# Mutating a nanobody against a Branchiostoma CUB and sushi protein

The target is CUB and sushi domain-containing protein 3-like from Branchiostoma, possibly a single domain of it.

Target sequence: MLWCWKLILVTTWMLHRHTGHAQEWGDCGGNITGQSSGFVHSPNYPGRYSNNLDCTWTIEVNEWEGVSLTPVSFNLEENFDWLGVYKKGVDNFISLGLFTGTNFTEKLVAWSHTIRLVFRTDYSYSEDGFKIHFEGNKITEKI

Starting nanobody: EVQLVESGGGVVQPGGSLRLSCVASRIDFSNSDVAWYRQTPGNQRDWLATITNNGQTNYADSVKGRFTVSRDNAKNTVYLQMNSLRPEDTALYYCRDFNNTYWGQGTLVTVSS

Modelled complex:
């Protein structure tokens, strides 16, 4: 009886530790809400992404925060496969950058609580893809 | 159906200029990030230039200083101004909307004397 309880607790604890890091989104697109941080990665990451992808993630953090993106890894077919990063404006989404090849290397601060990632691949050649850490940062700095 | 229509291609002498246009149908192009590509003999596709929906531009080294991408959102149009054209610029030129996965027919540019 006591040994069975300890085994149940150990397995529950091991499963929690195994799945206890920040949540990840690796399906082709989705709406990410109610999270203060996590990861978005290309489909099949860390394997090669597929051709002909059209993936859109919308990330919404707390309305008093700005979204920051930190690339963990980024390798796309240069100039043919792109990750577009956009912030929510009044009536549209405003481009913050278009990234390809290995050129997304620095943290990007959107100064908006809502961003959109658009991943588009053509029908040929792929690479290892991307993994990006997002987080909501309190907007405590004045302009 | 959404279509991108390229125009303004033609035959021009070396050192000449052409202005290409990319017009989208059935979408508001002003919210799109747009790129220009060309396909040369041997089916090599080259990226040339990109313009974001807020007007930021980037160029391939091979065309920087000679080509200029611009947009006129009132006309739903993106332009490629090509100056100081060379025979190696002979290609079929395409535009691409990053919200649209289709490649159009393109517009042919031939640079020859």
């Amino acid at each position: 009886m006591l040994w069975c309880w300890k085994l149940i607790l150990v397995t529950t604890w091991m499963l929690h530790r195994h799945t206890g890091h920040a949540q990840e989104w690796g399906d082709c697109g989705g709406n990410i809400t109610g999270q203060s941080s996590g990861f978005v990665h290309s489909p099949n990451y860390p394997g090669r992404y597929s051709n002909n992808l059209d993936c859109t993630w919308t990330i919404e953090v707390n309305e008093w925060e700005g979204v920051s993106l930190t690339p963990v890894s980024f390798n796309l077919e240069e100039n043919f496969d792109w990750l577009g990063v956009y912030k929510k404006g009044v009536d549209n989404f405003i481009s913050l950058g278009l990234f390809t090849g290995t050129n997304f290397t620095e943290k990007l601060v959107a100064w908006s609580h809502t961003i959109r990632l658009v991943f588009r691949t053509d029908y040929s050649y792929s690479e290892d893809g991307f993994k990006i850490h997002f987080e909501g940062n309190k907007i405590t700095e004045k302009i | 159906e959404v279509q991108l229509v390229e125009s303004g291609g033609g035959v021009v002498q070396p050192g000449g200029s052409l202005r290409l246009s990319c017009v989208a149908s059935r979408i508001d192009f002003s919210n799109s990030d747009v790129a220009w590509y060309r396909q040369t003999p041997g089916n090599q596709r080259d990226w040339l230039a990109t313009i974001t929906n807020n007007g930021q531009t980037n160029y391939a080294d091979s065309v920087k200083g000679r080509f200029t991408v611009s947009r006129d959102n009132a006309k739903n149009t993106v332009y490629l101004q090509m100056n100081s054209l060379r025979p190696e610029d002979t290609a079929l030129y395409y535009c691409r909307d990053f919200n649209n996965t289709y490649w159009g027919q393109g517009t042919l540019v031939t640079v020859s004397s």

Residues are numbered sequentially along each chain, not by an antibody scheme. All structures and binding outcomes here are computed predictions, with no assay behind them.

The target site combines strand residues, including Trp82, Tyr86, Phe93 to Ser95, Leu98 and Arg120, with loop residues such as Asn79, Phe80 and Asn92. The nanobody meets it with its three CDR loops and part of its framework. Each variant is compared with the parent sequence, meaning the best design so far.

## T52V/F98H

Q: What do valine at CDR2 position 52 and histidine at CDR3 position 98 do?

A: T52V/F98H is expected to reduce affinity and is dropped. In the parent, Thr52 rests against target Ser95, and Phe98 against target Trp82 and Leu98. Polar histidine may suit that hydrophobic patch poorly, but the variant cannot be placed reliably and neither mutation is isolated here.

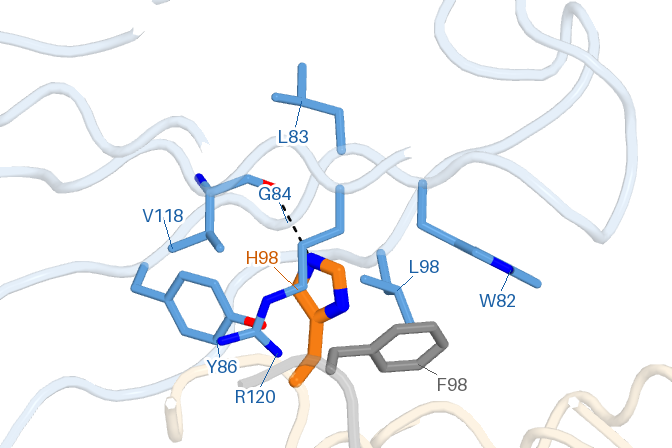
F98H near target Trp82, Tyr86, Leu98 and Arg120, with the old side chain gray, the new one orange and target residues blue. Only one of the repeated predictions is pictured each time, with dashes for its possible hydrogen bonds; the text goes by what most predictions agree on, which may be fewer bonds.

## D33T/N100D

Q: What if CDR1 gives up an aspartate and CDR3 gains one?

A: D33T/N100D is far less likely to bind, by the model, so the parent stays. Binder Asp33 hydrogen-bonds to target Tyr86 and Ser95, while binder Asn100 only grazes target Arg120. Threonine may be unable to replace those bonds, though no dependable structure confirms this.

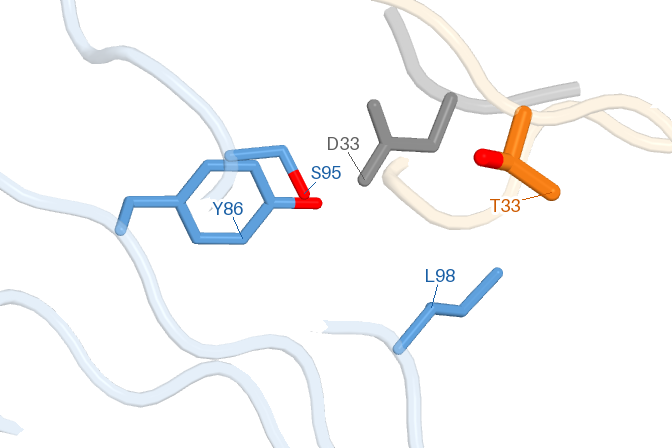
D33T beside target Tyr86, Ser95 and Leu98.

## T52N/N100S

Q: How do two polar swaps in CDR2 and CDR3 fare?

A: T52N/N100S is predicted to bind more weakly and is set aside. Binder position 52 loses target Ser95, while the backbone of binder Ser100 bonds to target Arg120. The nanobody shifts, and its Tyr37 loses target Asn79 and Phe80, which may outweigh the gains.

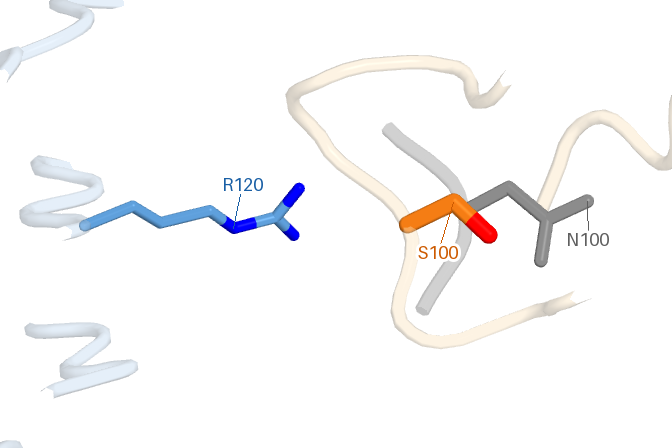
N100S near target Arg120, with the old binder laid onto the new pose.

## F98I

Q: What happens when a CDR3 ring becomes a branched aliphatic side chain?

A: F98I is expected to enhance affinity and becomes the parent sequence. Isoleucine still lies against target Trp82 and Leu98, and may fit there more comfortably. The contacts do not explain the gain, since bonds to target Arg120, Asn92 and Ser95 and a salt bridge to target Asp122 are lost.

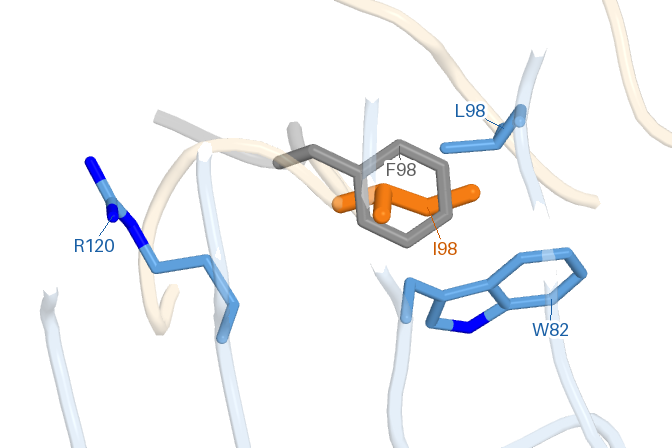
F98I with target Trp82, Leu98 and Arg120.

## N53Y

Q: How does tyrosine fare at CDR2 position 53?

A: The modelled interface deteriorates sharply, and N53Y is dropped. Binder Asn53 bonds to the backbone of target Phe93 and Ser95, whereas tyrosine merely brushes Ser95. The nanobody moves and its Asp33 loses target Tyr86, suggesting that the ring is too bulky.

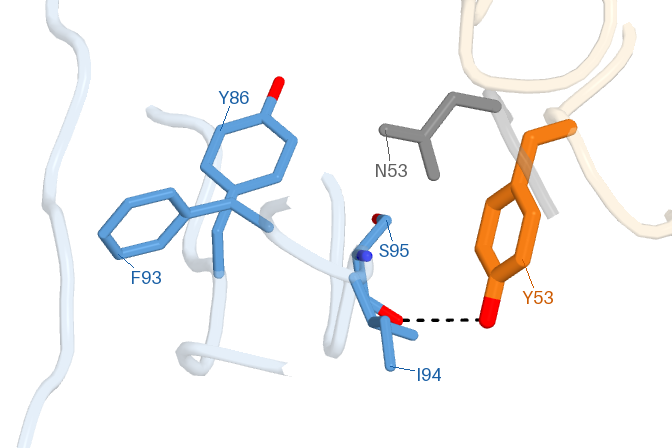
N53Y beside target Tyr86, Phe93, Ile94 and Ser95.

## N31G/R96I

Q: What follows from glycine in CDR1 and isoleucine in CDR3?

A: N31G/R96I is predicted to diminish binding greatly and is not kept. Binder Asn31 hardly reaches target Asn92, but binder Arg96 donates a hydrogen bond to the backbone of target Phe80. An isoleucine side chain cannot do that, although the variant's placement is uncertain and glycine may also contribute.

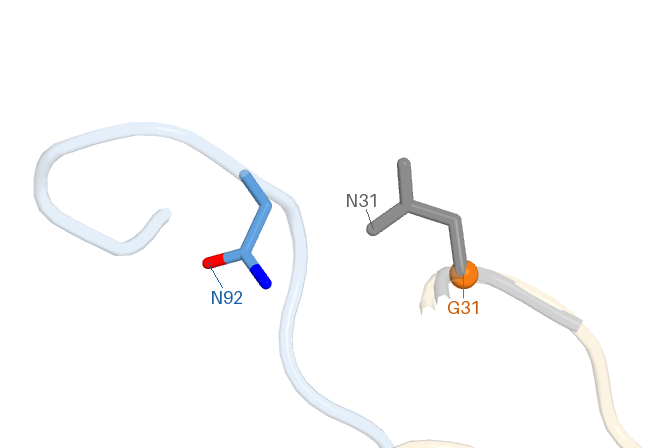
N31G near target Asn92, with the variant laid onto the earlier pose.

## N31H/N53V/T101N

Q: What does one mutation in each CDR do?

A: N31H/N53V/T101N is predicted to bind more tightly, and all three mutations carry forward. Binder His31 has no stable partner, and Val53 gives up its backbone partners while staying against target Ser95. Binder position 101, previously unengaged, bonds to the backbone of target Thr121. That bond may help, but no single mutation can be credited.

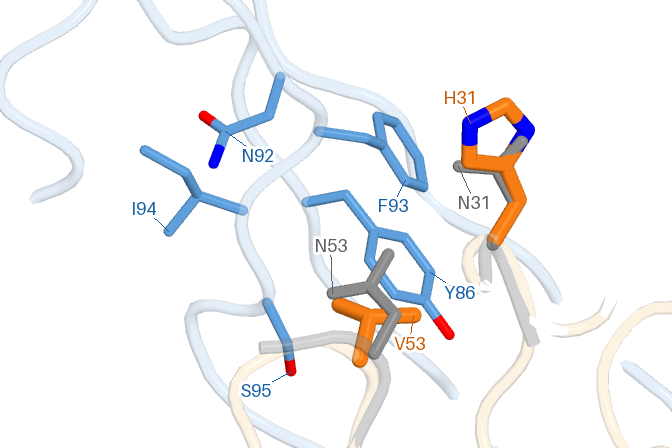
N53V and N31H near target Tyr86 and Asn92 to Ser95.

## N99D

Q: How does a negative charge fare at CDR3 position 99?

A: N99D is expected to reduce affinity severely, so the parent stands. Binder Asn99 bonds to target Tyr86 and, through its backbone, to target Arg120. The variant has no trustworthy pose. Despite the nearby arginine, this spot may need a neutral group that can donate a hydrogen bond.

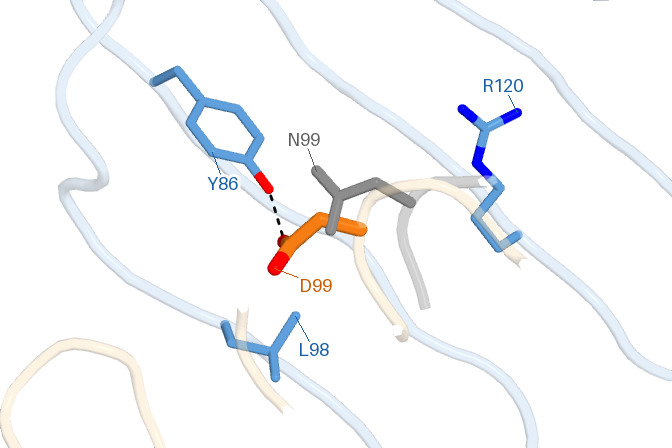
N99D with target Tyr86, Leu98 and Arg120.

## V53G/R96G

Q: What if binder Val53 and Arg96 both become glycine?

A: By the model, V53G/R96G is much less likely to bind, and it is discarded. No reliable complex emerges. Glycine removes the side chains that meet target Ser95 and Phe80 and may loosen both loops, but the two effects cannot be separated.

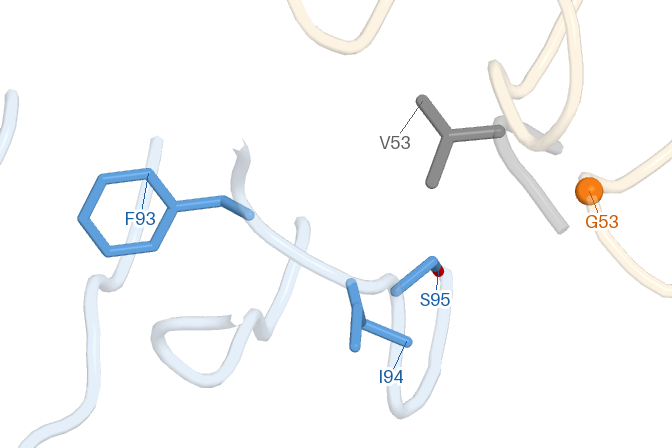
V53G beside target Phe93, Ile94 and Ser95.

## T52V

Q: What does T52V do on its own?

A: It is predicted to diminish binding and is left behind. Both side chains touch target Leu98, but binder Asn54 now loses its hold on target Ser95. Since valine resembles threonine in shape, the hydroxyl may help organize CDR2.

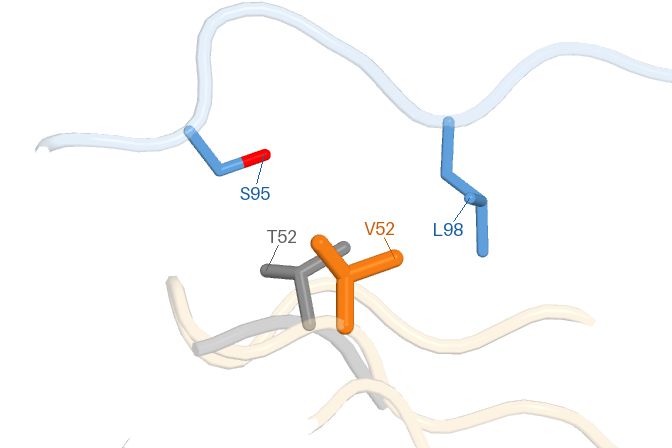
T52V with target Ser95 and Leu98.

## D33Y/T52S/N54R

Q: How do larger residues at binder positions 33 and 54 combine with a smaller one at 52?

A: With D33Y/T52S/N54R the modelled interface deteriorates greatly, and the parent stays. In a shifted pose, binder Tyr33 lies against target Trp82 and Leu98 but lacks aspartate's bond to target Tyr86. Binder positions 52 to 54 all disengage, a loss that the new packing apparently cannot offset.

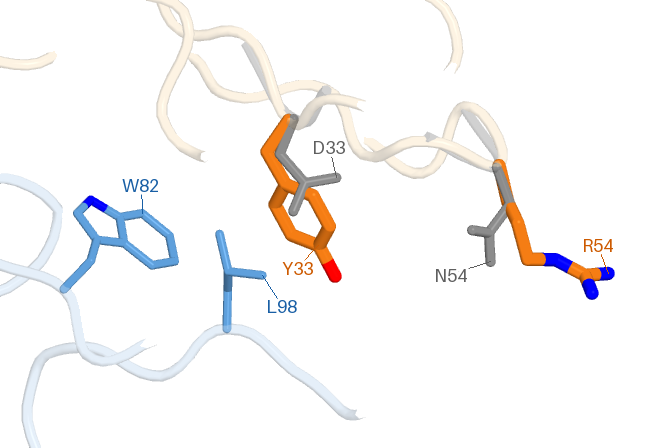
D33Y and N54R with target Trp82 and Leu98, the old binder laid onto the new pose.

## N54R

Q: What does N54R do alone?

A: It is predicted to bind far more weakly and is dropped. Binder Asn54 sits against target Ser95 and bonds to its backbone. Arginine may be too long for that arrangement, though the variant cannot be positioned with confidence.

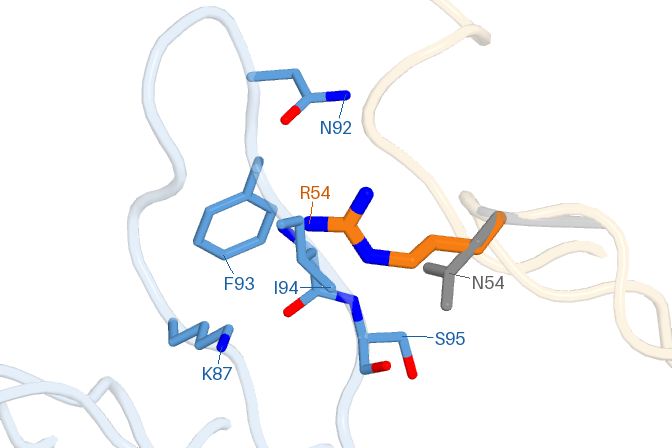
N54R near target Lys87 and Asn92 to Ser95, with the variant laid onto the earlier pose.

## V53Y

Q: How does tyrosine compare with valine at binder position 53?

A: V53Y is expected to reduce affinity, so valine stays. Tyrosine still touches target Ser95, but the nanobody shifts, and its Asp33 and Asn54 lose their bonds to target Tyr86 and Ser95. Bulk here again seems to displace neighbors.

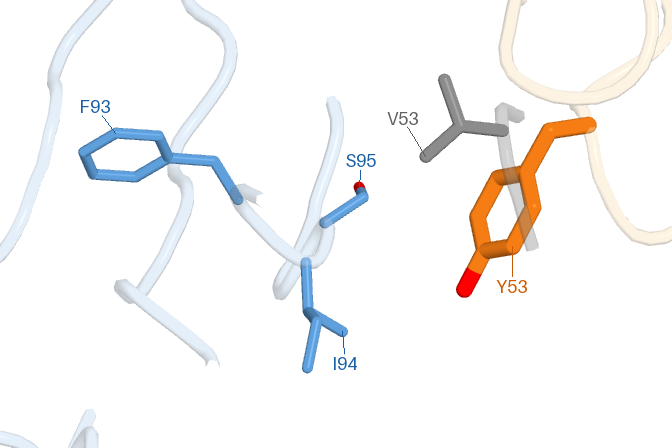
V53Y beside target Phe93, Ile94 and Ser95.

## N54Q

Q: What if the amide side chain at binder position 54 grows by one carbon?

A: N54Q is predicted to diminish binding sharply and is not adopted. Glutamine loses target Ser95 and finds no lasting partner, while binder Asp33 and Val53 also lose contacts. As with arginine, length seems to matter.

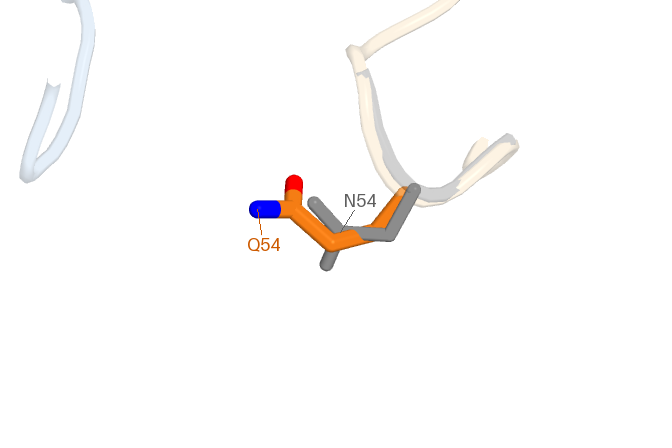
N54Q with the old binder laid onto the new pose and no target residue close enough to draw.

## H31N/Q56K

Q: What happens when asparagine returns to CDR1 and lysine enters CDR2?

A: The modelled interface improves, and H31N/Q56K becomes the parent sequence. Unlike histidine, binder Asn31 nestles against target Asn92 and Phe93 and bonds to the Phe93 backbone. Binder Gln56 only skims target Ser95, and lysine makes no consistent contact. This points toward Asn31, but the mutations are not tested separately.

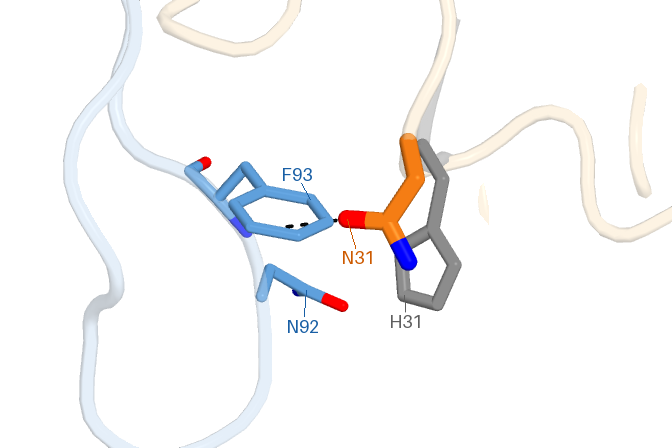
H31N with target Asn92 and Phe93.

## N99T

Q: How does threonine fare at CDR3 position 99?

A: N99T leaves predicted affinity about unchanged, and the parent is retained. Threonine keeps the bonds to target Tyr86 and Arg120, so its hydroxyl appears able to stand in for the amide.

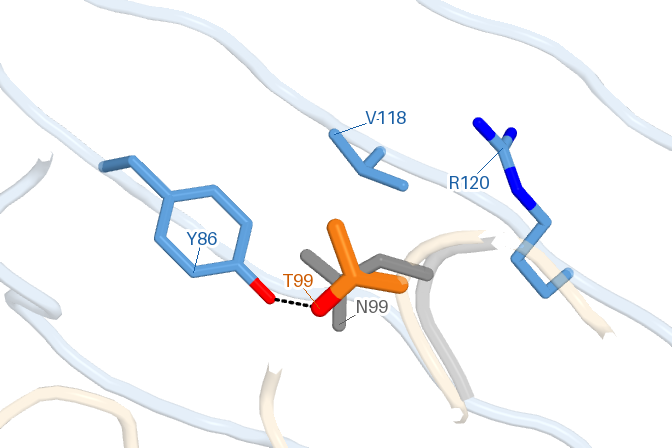
N99T with target Tyr86, Val118 and Arg120.

## N53V/Q56K/F98I/T101N

The best design carries these four mutations and is predicted to bind far more tightly than the starting nanobody.

Final sequence: EVQLVESGGGVVQPGGSLRLSCVASRIDFSNSDVAWYRQTPGNQRDWLATITVNGKTNYADSVKGRFTVSRDNAKNTVYLQMNSLRPEDTALYYCRDINNNYWGQGTLVTVSS

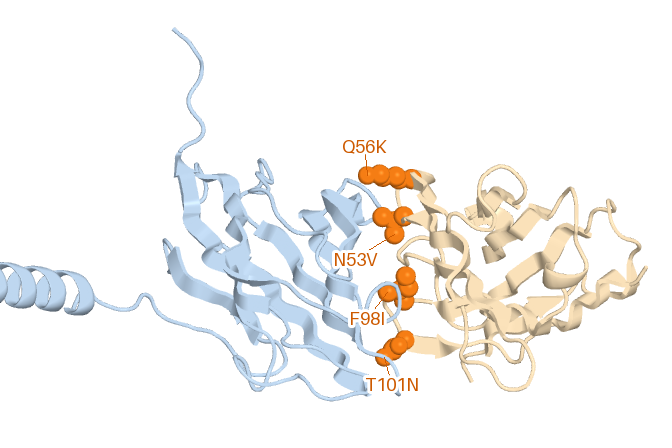
The final complex, with the target pale blue, the binder pale orange and side chains that differ from the start as orange spheres.

## What this target wants

The predictions favor short polar side chains facing target Tyr86 and Phe93 to Ser95: binder Asp33, Thr52, Asn54 and probably Asn31, with a compact residue such as valine at 53. In CDR3 they favor isoleucine over phenylalanine at 98, against target Trp82, and a neutral hydrogen-bonding residue, asparagine or threonine, at 99. Binder Arg96 and Asn101 bond to the target backbone, though neither is tested alone. The unmutated framework residues Tyr37, Gln44, Arg45 and Trp47 cover target Asn79, Phe80, Trp82 and Tyr125.

In the binder, the predictions disfavor valine at 52, tyrosine at 53, longer side chains at 54 and aspartate at 99. Replacing Asp33 or Arg96 also looks risky, although that evidence comes only from combined mutations.